# Tuning an antibody against a DjlA domain-containing protein

A lone tryptophan sits among phenylalanines and charged side chains on a largely helical face of the target, a co-chaperone DjlA N-terminal domain-containing protein from Bacteroidota. The binder facing it is an antibody Fv.

Target sequence: MGLFDKVFKSAPSGDEKFTQQESFAAVALAVAGADGSVSTQEWNSIVTYIRRLRIYDNFSGPAFDKLFDKLFSKLKKEGPGALVDAAKDGLGDDLKMTAFACAVDIALADGVLEDDEKDIINQLAEALAVDEKTAISIIEVMIIKNKC

Starting design: VH: EVQLQESGPSLVKPSQTLSLTCSVTGDSLFALSRSWIRKFPGNKLEYMGYIFFLDDTDYHPSLKSRISITRDTSKNQHYLQLSSVTTEDTATYYCANGSGDYWGEGTLVTVSA VL: DIVLTQSPATLSVTPGDSVSLSCRASQSIENDLHWYQQKSHESPRLLIKYESELMSGIPSRFSGSGSGTDFTLSINSVETEDFGMYFCQQDFSDPLTFGGGTKLEIK

The predicted pose of the binder on its target:
Amino acid sequence: MGLFDKVFKSAPSGDEKFTQQESFAAVALAVAGADGSVSTQEWNSIVTYIRRLRIYDNFSGPAFDKLFDKLFSKLKKEGPGALVDAAKDGLGDDLKMTAFACAVDIALADGVLEDDEKDIINQLAEALAVDEKTAISIIEVMIIKNKC
Amino acid sequence: EVQLQESGPSLVKPSQTLSLTCSVTGDSLFALSRSWIRKFPGNKLEYMGYIFFLDDTDYHPSLKSRISITRDTSKNQHYLQLSSVTTEDTATYYCANGSGDYWGEGTLVTVSA
Amino acid sequence: DIVLTQSPATLSVTPGDSVSLSCRASQSIENDLHWYQQKSHESPRLLIKYESELMSGIPSRFSGSGSGTDFTLSINSVETEDFGMYFCQQDFSDPLTFGGGTKLEIK
Repeated sequence: MGLFDKVFKSAPSGDEKFTQQESFAAVALAVAGADGSVSTQEWNSIVTYIRRLRIYDNFSGPAFDKLFDKLFSKLKKEGPGALVDAAKDGLGDDLKMTAFACAVDIALADGVLEDDEKDIINQLAEALAVDEKTAISIIEVMIIKNKC
Repeated sequence: EVQLQESGPSLVKPSQTLSLTCSVTGDSLFALSRSWIRKFPGNKLEYMGYIFFLDDTDYHPSLKSRISITRDTSKNQHYLQLSSVTTEDTATYYCANGSGDYWGEGTLVTVSA
Repeated sequence: DIVLTQSPATLSVTPGDSVSLSCRASQSIENDLHWYQQKSHESPRLLIKYESELMSGIPSRFSGSGSGTDFTLSINSVETEDFGMYFCQQDFSDPLTFGGGTKLEIK
């Protein structure tokens, strides 16, 4: 009875449910870091979106540092698909299209979509349940937006 | 590989403003916040302050009235201004990222008449 | 401000010795305690973050332990390249602070 309790059950493990704040940032980072690195332009785009989003209004600098330390570590160890998987359940339905649109915009920050970014964007559309017609429309609009 | 480099004057007169620039090159994924640290003669380190990517700052209370940390994201630089310096501000000044993974080489600044 | 008190101030050892460096916080900082090494004429180098997480590329002879207010950096079988200054640093509460340092020197 008392012998088993302390050995096994002391460590909370594997609770990977992301908050809304972690989920949005994870989506952005997964697309930006699709090839294992993030460009300065992509990072600046992520920062611009975080500055504008109301879900971050109560975040302090230290909270952001811890959030991104967690996400960069997961990206490096497990790759961008793992960020997408962790994020899909943390975004409410009303933010899934917002996150997809922002991710496509961020992926275009350096002017072109690389094959790795296209693959992650496809995975993201599936994970966030963005229908094909809507996904194509969002991608086309973001290409127009980033033309110059 | 991320690299940080301090630049600015090595000699400043008392009552002047010390101005330093930190330039960041390479992959900057791990540099979420930007900071300034100084090392006094006698090996004492002081965390002077930092600026987060949303431009919020936090300064050491003893420096609050005379320190300013700013940044220019487009140049991937951040800056230190320390006004009204005295000889007690003589130190080696380092820039670093917030998590402390990357540090500049440091620059010795001497405050002398 | 959270004060970090490091002891001893100087530790003189022979290569091959095992040593422990202490860092005591003036209040609980949970596990938000990090360890840096600084050799002569070099910049500080992060060894351990969050009390016990060894940074990539740091030899396994370095380890960290403790929590709350009492923290220890251990070096098992000191090597000649390990001599220098060691600092603890906390980021639990603003302002961020460093300990006074421990000098590890050859005997």

All structures and outcomes here are computed, and none has been checked by experiment. Binder residues carry H: for the heavy chain or L: for the light chain, and residues without a prefix belong to the target. Numbering runs sequentially along each chain and follows no antibody scheme. Each trial is built on and compared with the current lead, the best design so far.

## CDR-H2 and the helical face

If H:Phe52→Asn is applied to the starting design, binding is predicted to rise sharply. The phenylalanine rests against Gly61 and Pro62, whereas asparagine only grazes Gly61 and Phe64. Elsewhere, H:Ala31 gains contact with Phe72 and L:Leu96 with Pro62, although H:Asp101 comes near the similarly charged Asp69. Removing the ring may let the surrounding loops settle more closely. This variant becomes the current lead.

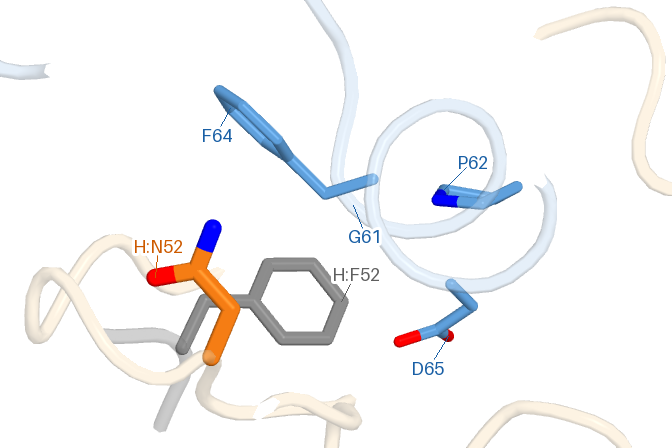
H:Phe52→Asn beside Gly61, Pro62, Phe64 and Asp65, with the old side chain gray, the new one orange and target residues blue. Only one of the repeated predictions is pictured each time, with dashes for its possible hydrogen bonds; the discussion ignores those that don't recur across predictions.

Next door, H:Phe53→Leu strongly disfavors predicted binding. The phenylalanine lies in a hydrophobic patch formed by Trp43, Val47, Ile50, Phe64 and Phe68, and with leucine the complex cannot be modelled reliably. Leucine is also nonpolar, so the patch probably needs the reach and flat face of the ring.

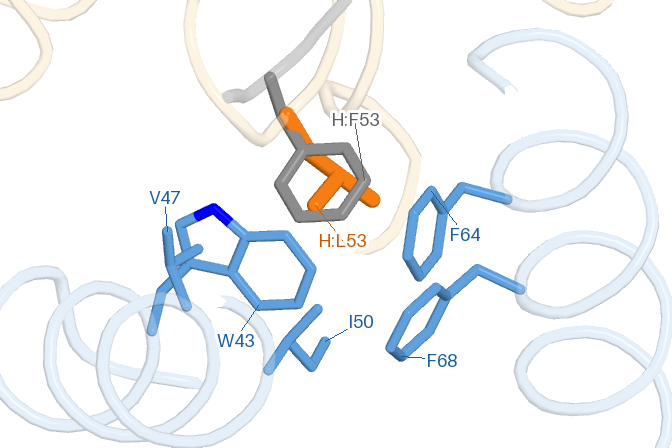
H:Phe53→Leu among Trp43, Val47, Ile50, Phe64 and Phe68.

## CDR-H3 and CDR-H1

Predicted affinity for the H:Gly98→Arg variant goes down. The glycine, in CDR-H3, only brushes Asp65. Arginine reaches Pro62, but H:Leu32 loses contact with Asp65, and H:Tyr50 loses both its packing and its hydrogen bond at Gly61. The new contact seems to be worth less than those it disturbs.

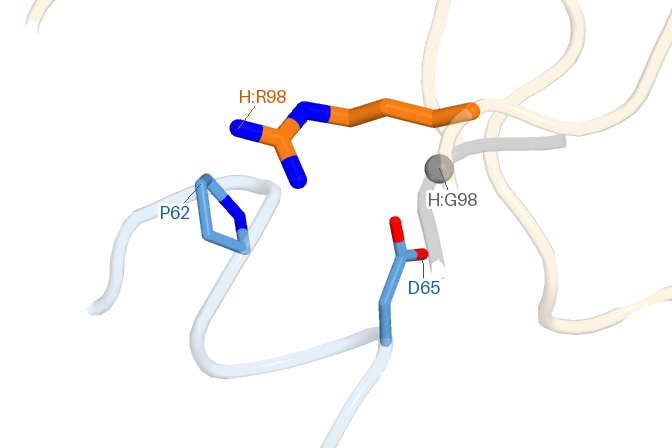
H:Gly98→Arg with Pro62 and Asp65.

If H:Phe30→Ser is introduced in CDR-H1, binding is expected to fall steeply. The phenylalanine covers Val38, Trp43 and Phe72, while the serine variant finds no dependable placement on the target. A small, polar side chain presumably cannot shield that nonpolar surface from water.

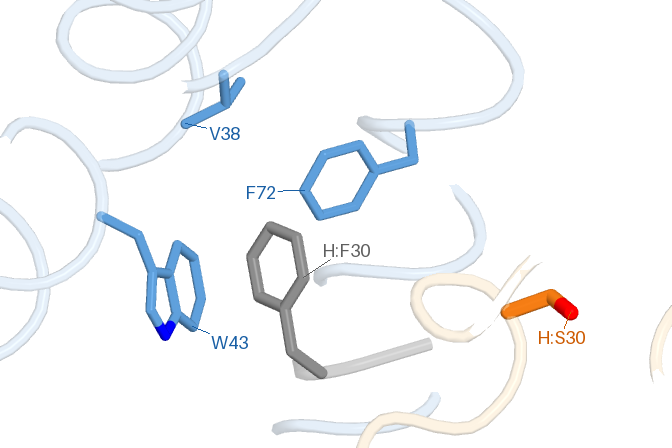
H:Phe30→Ser near Val38, Trp43 and Phe72, with the variant laid onto the earlier design's pose.

In the same loop, H:Ser33→His weighs heavily against predicted binding. Serine hydrogen-bonds to Asp65 through both backbone and side chain. Histidine lies against Asp65 and keeps a hydrogen bond, but the backbone bond is lost and the binder shifts. H:Leu32 picks up Phe68 as H:Ala31 leaves Trp43, Phe68 and Phe72. The imidazole ring is probably too large for this spot.

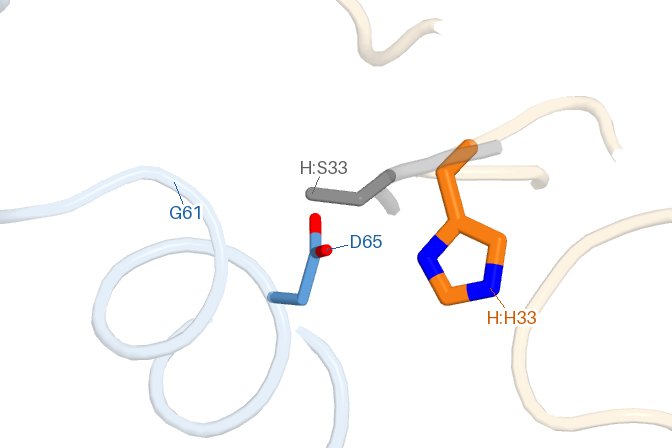
H:Ser33→His beside Gly61 and Asp65.

## The hydrophobic patch and the surface around Pro62

Predicted affinity for the H:Phe53→Ile variant drops sharply. The ring's contacts with Trp43 and its neighbors give way to a complex too uncertain to interpret. With isoleucine faring as leucine does, hydrophobicity alone appears insufficient here.

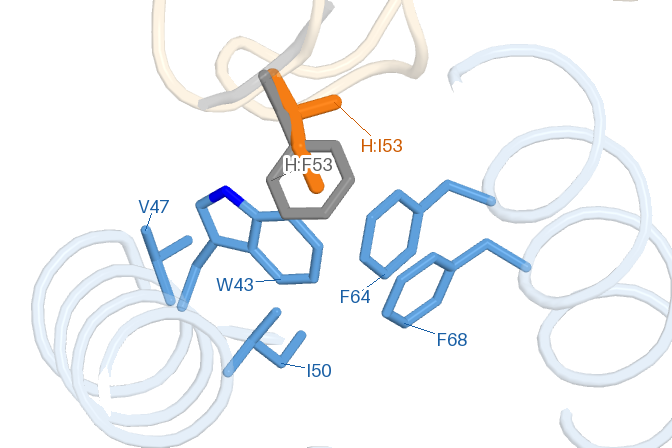
H:Phe53→Ile laid onto the earlier design's pose, among Trp43, Val47, Ile50, Phe64 and Phe68.

If H:Tyr50→Phe is made in CDR-H2, modelled binding becomes far weaker. Tyrosine sits against Gly61 and Pro62 and hydrogen-bonds to the Gly61 backbone. Phenylalanine lacks only the hydroxyl, yet no trustworthy binding arrangement emerges, which suggests that this bond helps position the antibody.

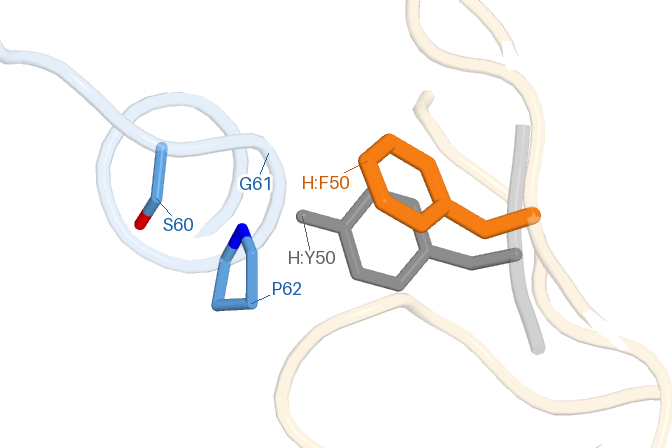
H:Tyr50→Phe beside Ser60, Gly61 and Pro62.

Within CDR-L3, L:Leu96→Ala strongly disfavors computed binding. Leucine touches Pro62, while the shorter alanine makes no lasting target contact. The heavy chain is affected too: H:Tyr50 loses its hold on Gly61, and Phe68 meets H:Leu32 in place of H:Ala31. The leucine may both cover the proline and brace the neighboring heavy-chain contacts.

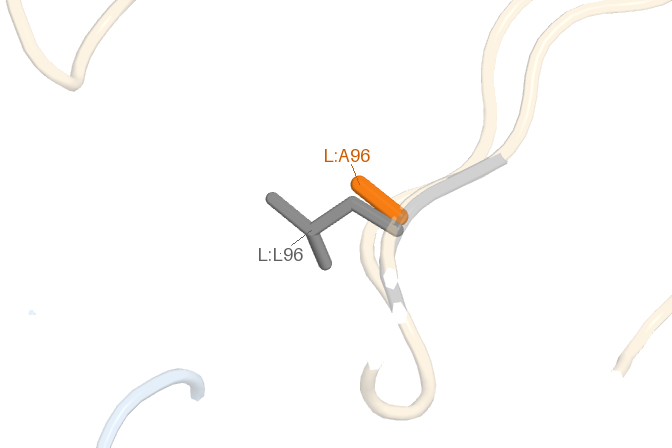
L:Leu96→Ala, with the old binder laid onto the new pose and no target residue near enough to draw.

Predicted affinity for the H:Tyr50→Lys/L:Tyr50→Arg variant falls a long way. The heavy-chain lysine gives up Gly61 and Pro62 for a glancing touch on Asp65. In CDR-L2, tyrosine lies against Lys66, but arginine finds no stable partner. The binder moves, losing the H:Leu32 contact and the H:Ser33 backbone bond to Asp65, though H:Asp101 also draws away from Asp69. This trial cannot divide the loss between its two mutations.

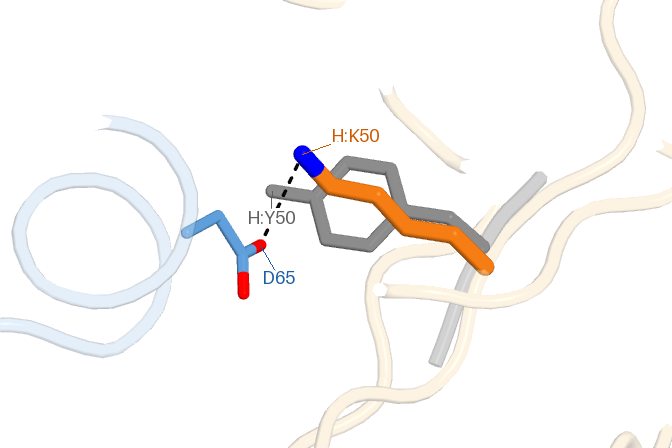
H:Tyr50→Lys near Asp65, with the old binder laid onto the new pose.

## Around Arg51 and Asp65

If H:Leu54→Gly is applied in CDR-H2, binding is predicted to weaken greatly. Leucine nestles against Ile50, Arg51 and Phe64, and its backbone hydrogen-bonds to Arg51. The glycine variant cannot be placed with any certainty. Glycine removes the side chain and makes the backbone more flexible, and either change could contribute.

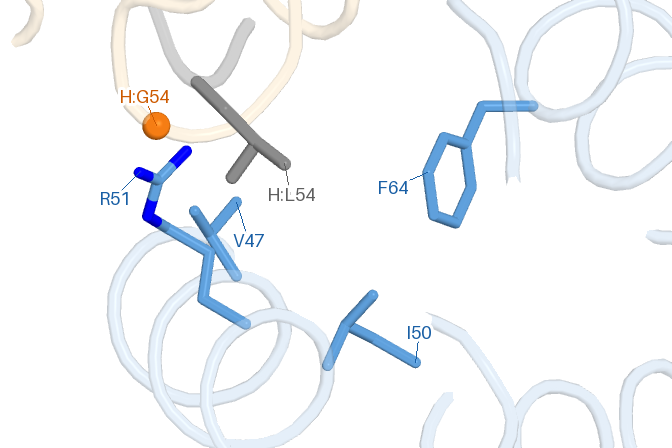
H:Leu54→Gly with Val47, Ile50, Arg51 and Phe64.

Back in CDR-H1, H:Ser33→Thr favors predicted binding. Threonine preserves the backbone and side-chain hydrogen bonds to Asp65 and adds packing against Gly61 and Asp65. There appears to be room for an extra methyl group, though not for histidine's ring. The mutation joins H:Asn52 in the current lead.

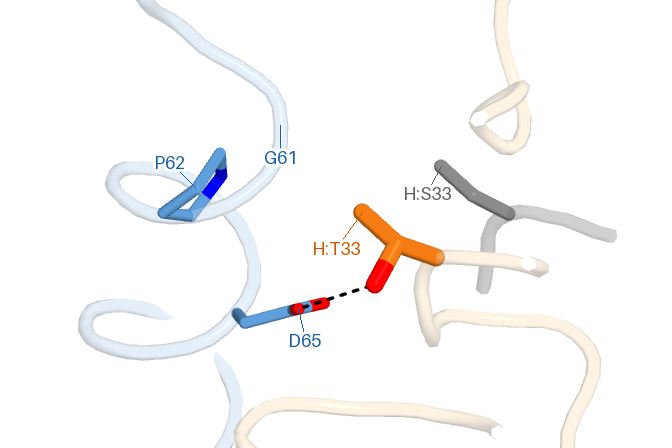
H:Ser33→Thr beside Gly61, Pro62 and Asp65.

Predicted affinity for the H:Leu54→Gln variant is much lower. Glutamine keeps the backbone bond to Arg51 and lies against that residue, but the contacts with Ile50 and Phe64 disappear and the binder shifts. Together with the glycine trial, this points to a need for nonpolar packing that the backbone bond cannot replace.

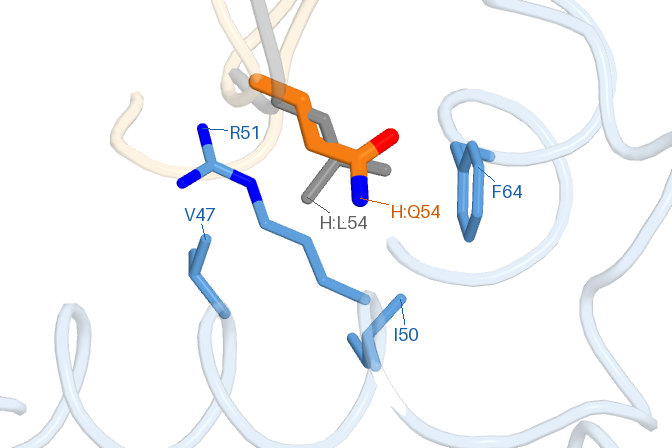
H:Leu54→Gln with Val47, Ile50, Arg51 and Phe64.

## Around Asp69

If H:Leu32→Phe/H:Ser99→Ile is applied, binding is expected to go up. In the current lead, both original residues merely skim Asp65 and Asp69. The new phenylalanine in CDR-H1 spreads across Asp65, Phe68, Asp69 and Phe72, while the isoleucine in CDR-H3 only grazes Asp65. L:Glu53 also comes near Asp69, a possible repulsion. The ring's wider contact is a plausible explanation, but neither mutation is tested alone, so the gain belongs to the pair. Both are carried forward.

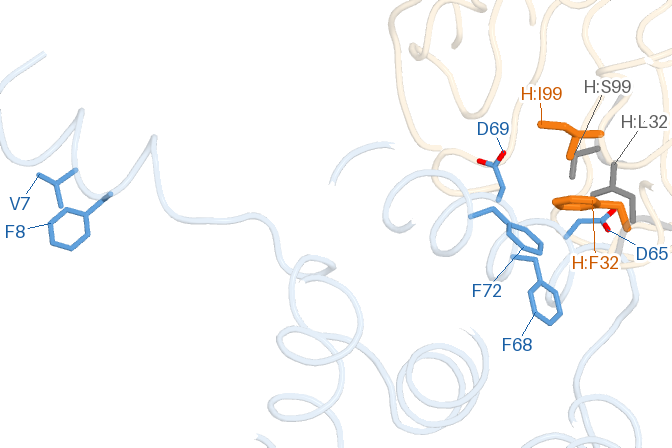
H:Leu32→Phe/H:Ser99→Ile with target residues including Asp65, Phe68, Asp69 and Phe72.

Within CDR-H3, H:Gly98→Lys has a roughly neutral influence on predicted binding. Where glycine hardly reaches Asp65, lysine runs along Asp65 and Asp69 and forms a salt bridge with the latter. H:Ile99 gains contact with Pro62, and H:Asp101 is no longer close to Asp69. However, Lys66 loses its hydrogen bond with L:Asn31 and its salt bridge with L:Asp32. Gains and losses seem to cancel, and the current lead keeps its glycine.

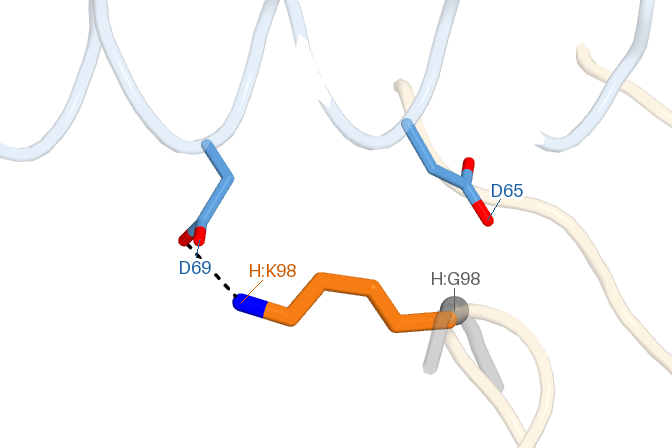
H:Gly98→Lys beside Asp65 and Asp69.

## The whole interface

The best design overall carries H:Leu32→Phe/H:Ser33→Thr/H:Phe52→Asn/H:Ser99→Ile. Its predicted binding is far better than that of the starting design, and its interface is modelled with confidence.

Final design: VH: EVQLQESGPSLVKPSQTLSLTCSVTGDSLFAFTRSWIRKFPGNKLEYMGYINFLDDTDYHPSLKSRISITRDTSKNQHYLQLSSVTTEDTATYYCANGIGDYWGEGTLVTVSA VL: DIVLTQSPATLSVTPGDSVSLSCRASQSIENDLHWYQQKSHESPRLLIKYESELMSGIPSRFSGSGSGTDFTLSINSVETEDFGMYFCQQDFSDPLTFGGGTKLEIK

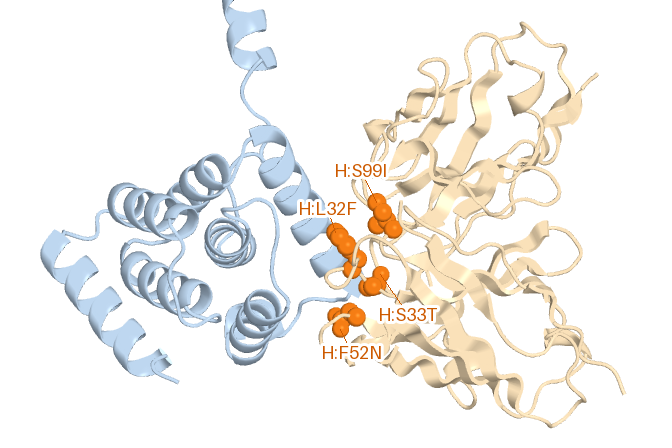
The final complex, with the target pale blue, the binder pale orange and the side chains that differ from the start as orange spheres.

The predictions favor a binder that covers this target's nonpolar surface with well-fitting side chains: an aromatic ring at H:Phe53, another at H:Phe30 beside Trp43, and a hydrophobic residue at H:Leu54 against Ile50 and Phe64. H:Phe32, favored together with H:Ile99, joins H:Ala31 over Phe68 and Phe72. Nearby, they favor the hydroxyl of H:Tyr50 at the Gly61 backbone, a compact hydrogen-bonding residue at H:Thr33 facing Asp65, and the nonpolar reach of L:Leu96 at Pro62. The smaller H:Asn52 is preferred to phenylalanine.

They disfavor aliphatic substitutes for H:Phe53, small or polar replacements on the hydrophobic patch, and a bulky ring in place of H:Thr33. Long, positively charged replacements for H:Gly98 bring no predicted benefit, so a new contact, even a salt bridge, has to be weighed against what the rest of the interface gives up.